# Reading an interface: a minibinder for a DUF4412 protein

The target, a DUF4412 domain-containing protein from Pseudomonadota, possibly one domain of it: MFKQLATMAILFFAQAAYAEWIFVNKVDEFTDKQVRYAAYSDAEHRVQLSYEGKAVWVFISRKKIGTIEPNGLIEIRVDKNKPRVIDPVKSKQLEKLLGQSTFQWEPATVGFLLWHGAEEEGCGYIGELLQGQELKVRYQISSLERDTFSASLVGAKQIIVNGLGLTKCGQ

The starting design, a 63-residue minibinder: MDVIEAMEEFLNEEKDEEIKEKLKESLLKLVVNKFIALDDFDVEEIKKAMKKEYKKVKKEIEK

Co-folded model of the target and the binder:
Amino acid sequence: MFKQLATMAILFFAQAAYAEWIFVNKVDEFTDKQVRYAAYSDAEHRVQLSYEGKAVWVFISRKKIGTIEPNGLIEIRVDKNKPRVIDPVKSKQLEKLLGQSTFQWEPATVGFLLWHGAEEEGCGYIGELLQGQELKVRYQISSLERDTFSASLVGAKQIIVNGLGLTKCGQ
Amino acid sequence: MDVIEAMEEFLNEEKDEEIKEKLKESLLKLVVNKFIALDDFDVEEIKKAMKKEYKKVKKEIEK
């Protein structure tokens, strides 16, 4: 009895203390379309990855008070690898020129295109995510102020593979 | 001249709308997948890459 209660408390406490990755794979009951994604979440931030139409999108959500700066740089970095810098102003210019959206903004969420193509063409930055230990994210909350957080990638590989529906990358 | 201006000039030289649309798709892939940030490559690198993508698009259409 006491050991079972302690085990339940440990499991409950560990889940409540964990920032975690999950995946979703379901069929939308109204459209019959597959909905798939992987997401990291902690008390202050969410990172969502999806793979639709040969496009990998990243969405970064702020749960804290305040608005994400619409024109501020977004930076992501796996471990000590070269960072990727997303410039919303240049993304808008690119969209106008190429006719395809590469960036989205909402007060609490930014989205950007991370990779485009079939897995047969290569894994690109997805490969770094699958092999890395830590994803660092930095974004602006004003012209003068930035926020930074880390999402552990330890144990995330299979969750990301499943959430994105990858069949080659990560195998 | 910056990378966006170089891409715009390159696209404006092509008058065939089918080639232009396929080239836009190919250039999107090039920028997103190969270059970590638009400021990471110089204009000469992007010009070489765009010419390579153009040849690829032409072969694809000729199939």
């Amino acid at each position: 009895m006491f050991k079972q209660l302690a085990t339940m408390a440990i499991l409950f406490f560990a889940q409540a203390a964990y920032a975690e990755w999950i995946f979703v794979n379901k069929v939308d009951e109204f459209t019959d379309k597959q909905v798939r994604y992987a997401a990291y979440s902690d008390a202050e931030h969410r990172v969502q990855l999806s793979y639709e139409g040969k496009a990998v999108w990243v969405f970064i959500s702020r749960k804290k008070i305040g608005t994400i700066e619409p024109n501020g740089l977004i930076e992501i970095r796996v471990d000590k690898n070269k960072p990727r810098v997303i410039d919303p102003v240049k993304s808008k210019q690119l969209e106008k020129l190429l006719g395809q959206s590469t960036f989205q903004w909402e007060p609490a969420t930014v989205g950007f295109l991370l990779w485009h193509g079939a897995e047969e063409e290569g894994c690109g930055y997805i490969g770094e995510l699958l092999q890395g230990q830590e994803l660092k994210v930095r974004y602006q909350i004003s012209s003068l102020e930035r926020d930074t957080f880390s999402a552990s990638l330890v144990g995330a590989k299979q969750i990301i593979v499943n959430g994105l529906g990858l069949t080659k990358c990560g195998q | 001249m910056d990378v966006i201006e170089a891409m715009e000039e390159f696209l404006n030289e092509e008058k065939d709308e089918e080639i232009k649309e396929k080239l836009k798709e190919s250039l999107l892939k090039l920028v997103v997948n190969k270059f970590i940030a638009l400021d990471d490559f110089d204009v000469e690198e992007i010009k070489k890459a765009m010419k390579k993508e153009y040849k690829k698009v032409k072969k694809e259409i000729e199939k």

At the site, a target helix presented Leu94, Leu97 and Leu98 to the binder's first two helices. The second helix also reached the target strand from Leu113 to His116, and nearby Glu121. The binder loop that followed lay along the target's Arg84, Val85 and Lys90.

Nothing here was measured: every structure and every effect on binding is a prediction. Each trial mutated the current lead, initially the starting design, and was compared with it.

## 1. Met7 to Ile, Ile36 to Gly, Asp39 to His

Binder Met7 touched the target's Leu94, Leu97 and Leu98, Ile36 lay against Lys82 and Arg84, and Asp39 formed a salt bridge with Lys90. Together, the mutations were predicted to leave binding about the same, so the lead stayed.

Ile7 kept only Leu97, the other two replacements made glancing contacts, and binder Asp40 lost its salt bridge with target Lys82. Binder Ile4 reached target Gln93, perhaps compensating, but the lost contacts seemed dispensable.

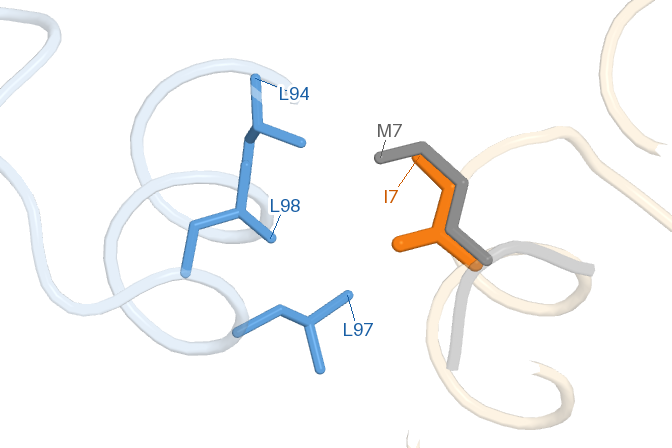
Met7 to Ile beside Leu94, Leu97 and Leu98, with the old side chain gray, the new one orange and target residues blue. Throughout, dashed lines are the polar contacts of just the one model drawn; the text counts only contacts that most of the models share.

## 2. Glu8 to Val, Lys29 to Glu, Asp40 to Asn

On the binder's first helix, Glu8 rested on target Leu97. Lys29 touched target His116 and paired with Glu121, while Asp40 paired with Lys82. This variant was a poorer predicted binder and was dropped.

Val8 kept its contact, but Asn40 lost the salt bridge. Glu29 gained a salt bridge to target Lys54 and a hydrogen bond to His116, yet sat near the like charge of Glu121. Repulsion there was a plausible cause, though no mutation was isolated.

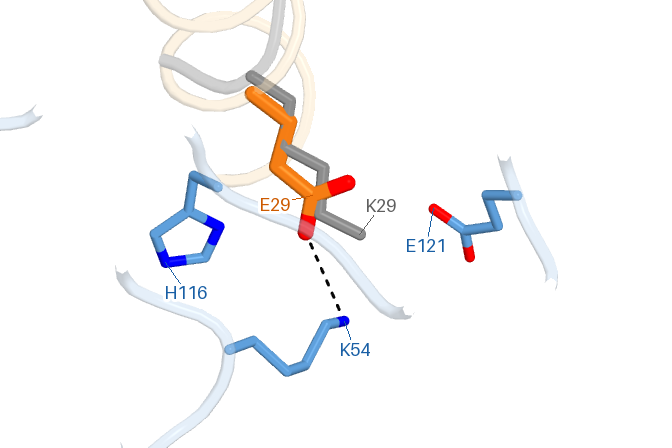
Lys29 to Glu, with target Lys54, His116 and Glu121.

## 3. Phe35 to Asn, Ile36 to Gly, Asp39 to His

In the binder loop, Phe35 grazed target Arg84, Ile36 met Lys82 and Arg84, and Asp39 paired with Lys90. Predicted affinity hardly moved, and the lead was unchanged.

Asn35 and Gly36 only brushed the target, while His39 settled against its Val85. These original side chains apparently contributed little.

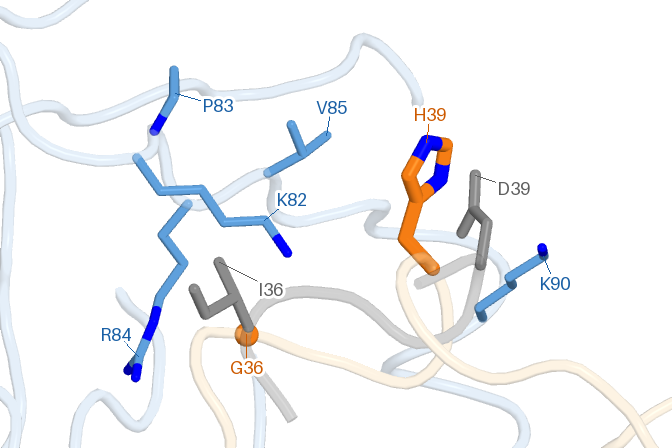
Ile36 to Gly and Asp39 to His, near target Lys82, Arg84, Val85 and Lys90.

## 4. Ala37 to Ser

Ala37, also in the binder loop, sat against target Val85. Serine was expected to neither enhance nor reduce affinity, and was not kept.

Ser37 made only faint contact with Val85, so its added hydroxyl seemed to offer nothing in this setting.

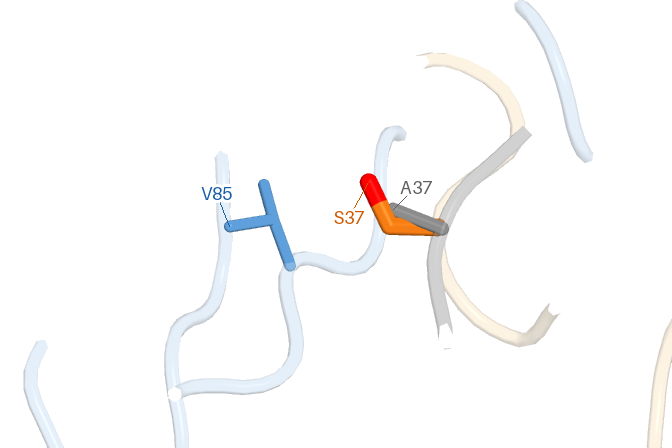
Ala37 to Ser beside target Val85.

## 5. Leu27 to Lys

Leu27, on the binder's second helix, only skimmed target Leu98. Lysine was predicted to impair binding severely and was discarded.

No reliable model of the complex emerged. So small a contact could hardly explain this; perhaps the leucine supported the binder's own core, where a charge would be costly.

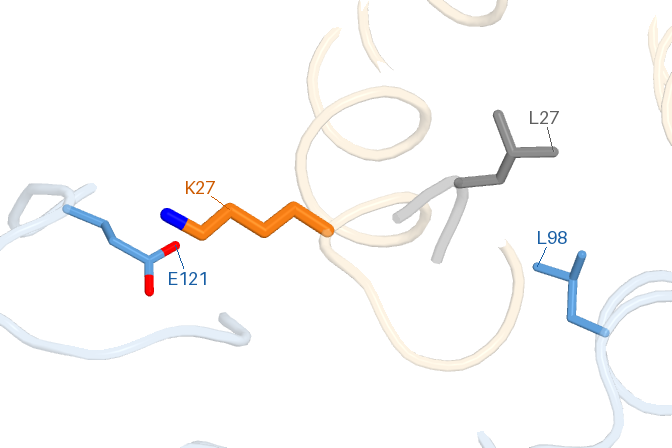
Leu27 to Lys, overlaid on the lead's pose, with target Leu98 and Glu121.

## 6. Ala37 to Val

Binder Ala37, the neighbor of target Val85, now received a branched side chain. The variant was predicted to bind about as tightly as the current lead, which stayed.

Val37 touched target Arg84 as well as Val85. There appeared to be room here, but little reward for filling it.

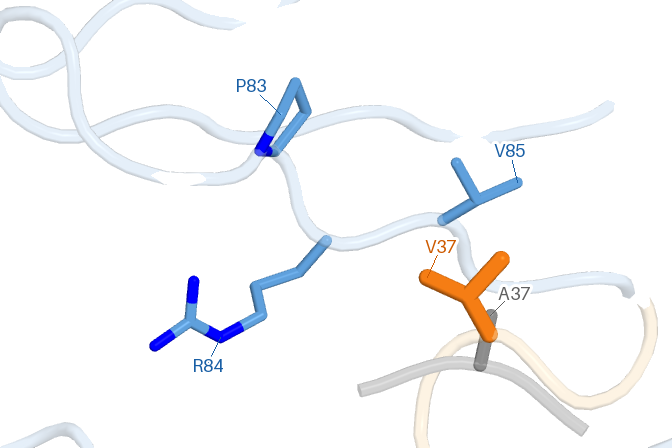
Ala37 to Val, with target Pro83, Arg84 and Val85.

## 7. Ile4 to Met

Near the start of the binder's first helix, Ile4 contacted target Leu94. Methionine made no real difference to predicted binding and was not adopted.

Met4 reached both Gln93 and Leu94 on the target, but binder Met7 lost Leu94 and Leu98. The gain and the losses may have cancelled.

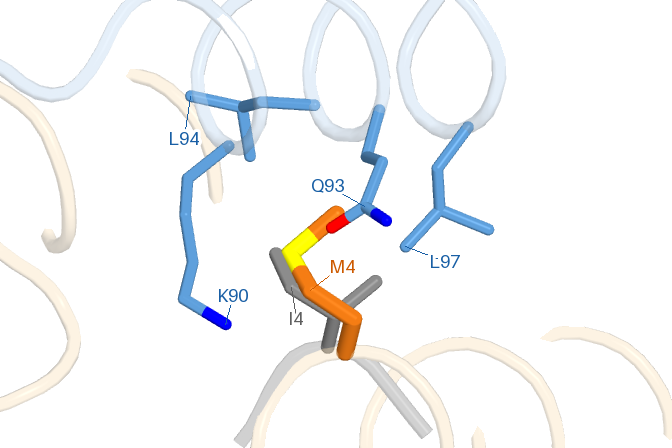
Ile4 to Met, with target Lys90, Gln93, Leu94 and Leu97.

## 8. Lys24 to Trp

Lys24, on the binder's second helix, lay against target Leu98. Tryptophan was expected to reduce affinity sharply, so the lead stood.

The variant could not be placed on the target with confidence. Lysine's slender, flexible chain can lie along a leucine, whereas a rigid double ring may have been too bulky.

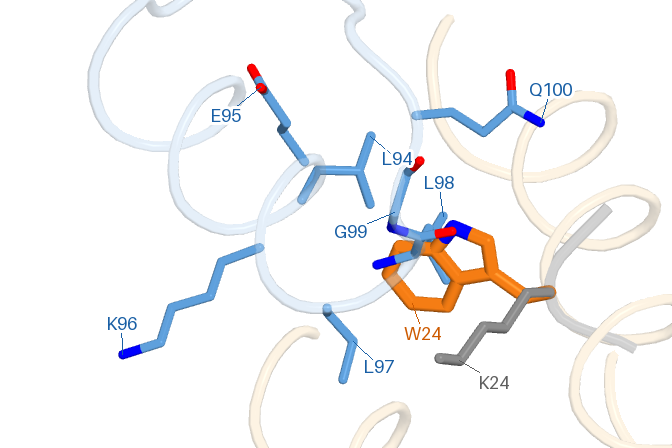
Lys24 to Trp, overlaid on the lead's pose, with target residues from Leu94 to Gln100.

## 9. Met7 to Tyr, Ile36 to Leu, Leu38 to Met

Binder Met7 lay across the target's helical leucines, Ile36 touched Lys82 and Arg84, and Leu38 touched Lys90. The combination was a far poorer predicted binder and went no further.

Its position on the target was uncertain, leaving no contacts to interpret. Tyrosine might have crowded the leucines, but either loop mutation could also have contributed.

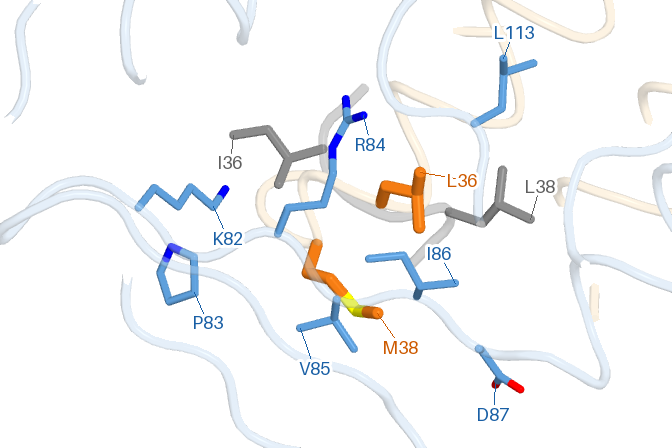
Ile36 to Leu and Leu38 to Met, overlaid on the lead's pose, with target Lys82 through Asp87 and Leu113.

## 10. Asn33 to Tyr

Asn33, late in the binder's second helix, touched target Trp115 and hydrogen-bonded to the backbone of His116. The mutation was predicted to weaken binding and was left behind.

Tyr33 still met Trp115, but the hydrogen bond vanished, as did binder Val32's backbone bond to target Arg84. A short amide probably suited this strand's backbone better than a large ring.

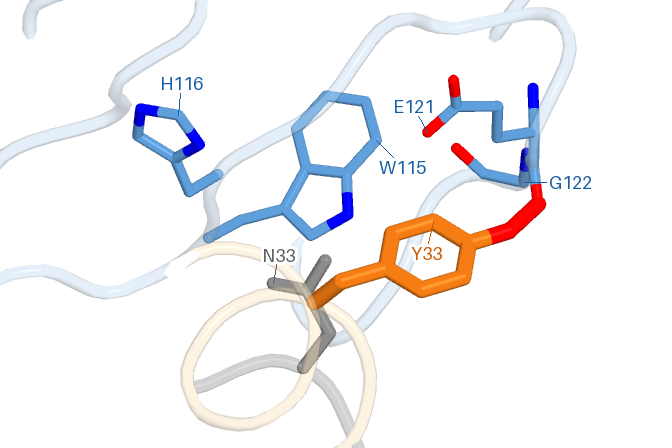
Asn33 to Tyr, with target Trp115, His116 and Glu121.

## 11. Lys24 to Arg, Leu27 to Lys, Leu38 to His

Binder Lys24 rested on target Leu98, Leu27 grazed it, and Leu38 met Lys90. This variant was predicted to bind much more weakly, and the lead remained.

No trustworthy binding arrangement was found. Lys27 had done the same alone in trial 5, so the result said little about Arg24 or His38.

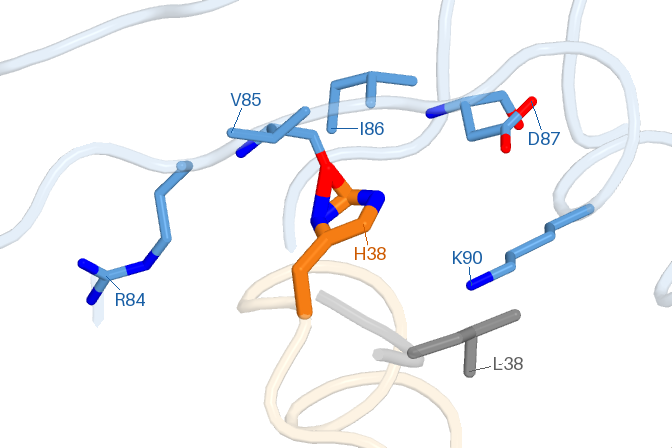
Leu38 to His, with target Arg84 through Asp87 and Lys90.

## 12. Ile36 to Pro

Ile36, in the loop after the binder's second helix, contacted target Lys82 and Arg84. Proline was predicted to strengthen binding greatly, and this variant became the current lead.

Pro36 itself touched only Arg84, but its surroundings changed. Binder Leu38 gained a backbone hydrogen bond to target Lys90, Val32 reached His116, and Ile4 reached Gln93. Binder Asp39 and Asp40 lost their original salt bridges, with Asp40 now pairing with Lys90. Proline restricts the backbone, and probably held the loop in a shape that suited the target.

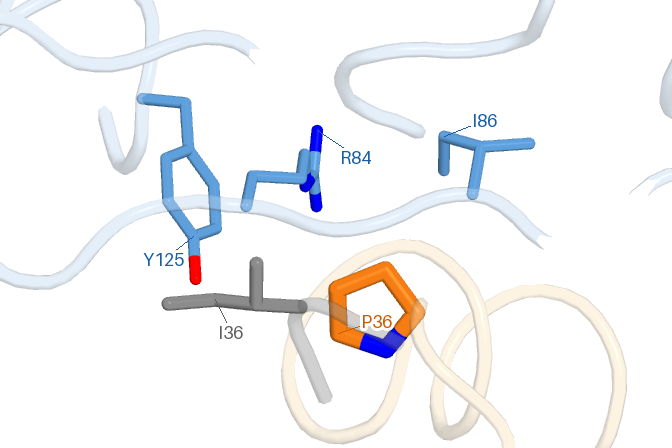
Ile36 to Pro, with the two binders superimposed beside target Arg84, Ile86 and Tyr125.

## 13. Phe10 to Ile, Asp16 to His, Pro36 to Gly

Binder Phe10 and Asp16 had no lasting target contacts, while Pro36 leaned on target Arg84. These mutations were expected to reduce affinity substantially, so the proline design stayed.

Gly36 only brushed the target. Binder Leu38 and Asp40 lost their bonds to target Lys90, Val32 exchanged His116 for Leu114, and Asp39 approached the like-charged Asp87. Glycine had been tolerated when replacing isoleucine, so this suggested loss of proline's stiffening, though Ile10 or His16 might have disturbed the fold.

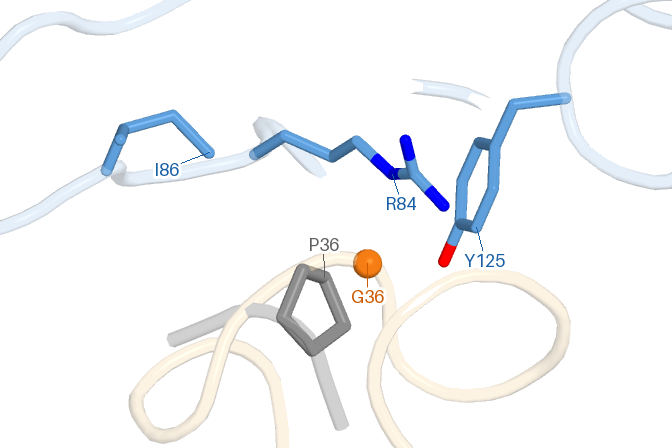
Pro36 to Gly, with target Arg84, Ile86 and Tyr125.

## 14. Ala37 to Ser

Binder Ala37 still touched target Val85, but now followed a proline. Here serine was predicted to impair binding, and was not retained.

Ser37 hydrogen-bonded to the backbone of Val85, and binder Val31 reached target Leu94. However, binder Leu38 lost Leu94 and its backbone bond to Lys90, and Val32 lost His116. The new bond may have come at its neighbors' expense.

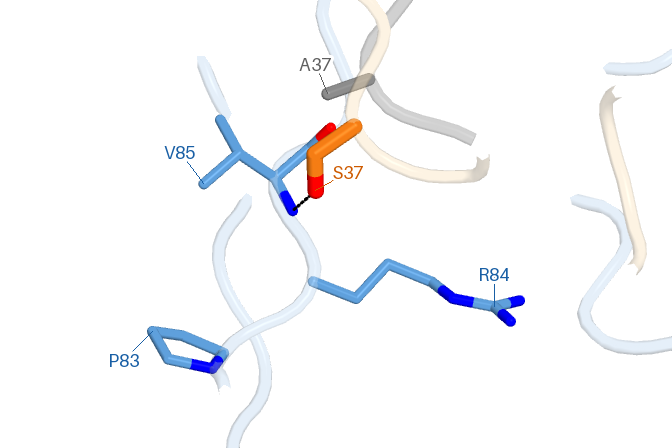
Ala37 to Ser, with target Pro83, Arg84 and Val85.

## 15. Leu27 to Ile

Binder Leu27 lay just within reach of target Leu98. With isoleucine, predicted binding was essentially unchanged, as was the lead.

Ile27 packed more fully against Leu98, while binder Met7 shifted from Leu98 to Leu97. Set beside the lysine result, this suggested that hydrophobic character mattered more here than exact shape.

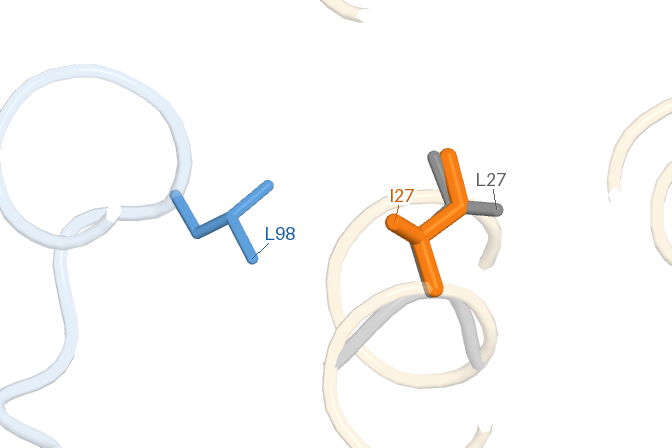
Leu27 to Ile beside target Leu98.

## 16. Glu13 to Lys, Ala37 to Ser, Phe41 to Thr

Glu13 and Phe41, on the binder's first and third helices, made no persistent target contact, and Ala37 touched target Val85. Together the mutations were predicted to improve binding, and all were carried forward.

Ser37 both touched Val85 and bonded to its backbone, and this time binder Leu38 kept its bond to target Lys90. Leu38 still lost Leu94, and binder Val32 lost its backbone bond to Arg84. Lys13 and Thr41 stayed clear of the target. Since serine alone had been unfavorable in this lead, they presumably helped indirectly, but the contacts did not show how.

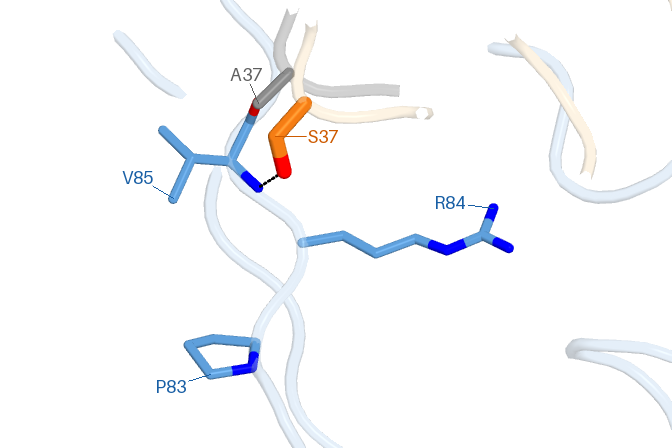
Ala37 to Ser within the triple mutant, with target Pro83, Arg84 and Val85.

## What this target wants

The best design came from trial 16 and carried Lys13, Pro36, Ser37 and Thr41. It was a far better predicted binder than the start, with a confidently modelled interface.

Its sequence: MDVIEAMEEFLNKEKDEEIKEKLKESLLKLVVNKFPSLDDTDVEEIKKAMKKEYKKVKKEIEK

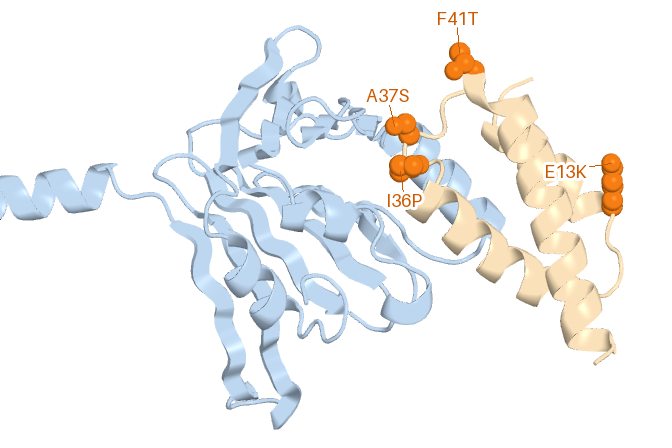
The final complex, with the target pale blue, the binder pale orange and side chains that differ from the start as orange spheres.

The predictions favored a largely hydrophobic cover for the target's Leu94, Leu97 and Leu98, supplied by binder Ile4, Met7, Leu11, Leu28 and Val31, along with Glu8 and Lys24. Binder position 27 suited leucine or isoleucine. Lysine there and tryptophan at 24 were the clearest things to avoid.

Along the target's Leu113 to His116 strand, the modelled interface used binder Val32 for packing and the small amide of Asn33 for a backbone hydrogen bond, which tyrosine did not preserve. A positive residue at binder position 29 appeared to suit target Glu121, though that evidence came from combined mutations.

In the binder loop, the predictions most clearly favored proline at 36, against target Arg84, with Leu38's backbone bonded to target Lys90. Serine at 37 was favored only alongside Lys13 and Thr41. Loop shape seemed to matter more than extra bulk or the loop's original salt bridge.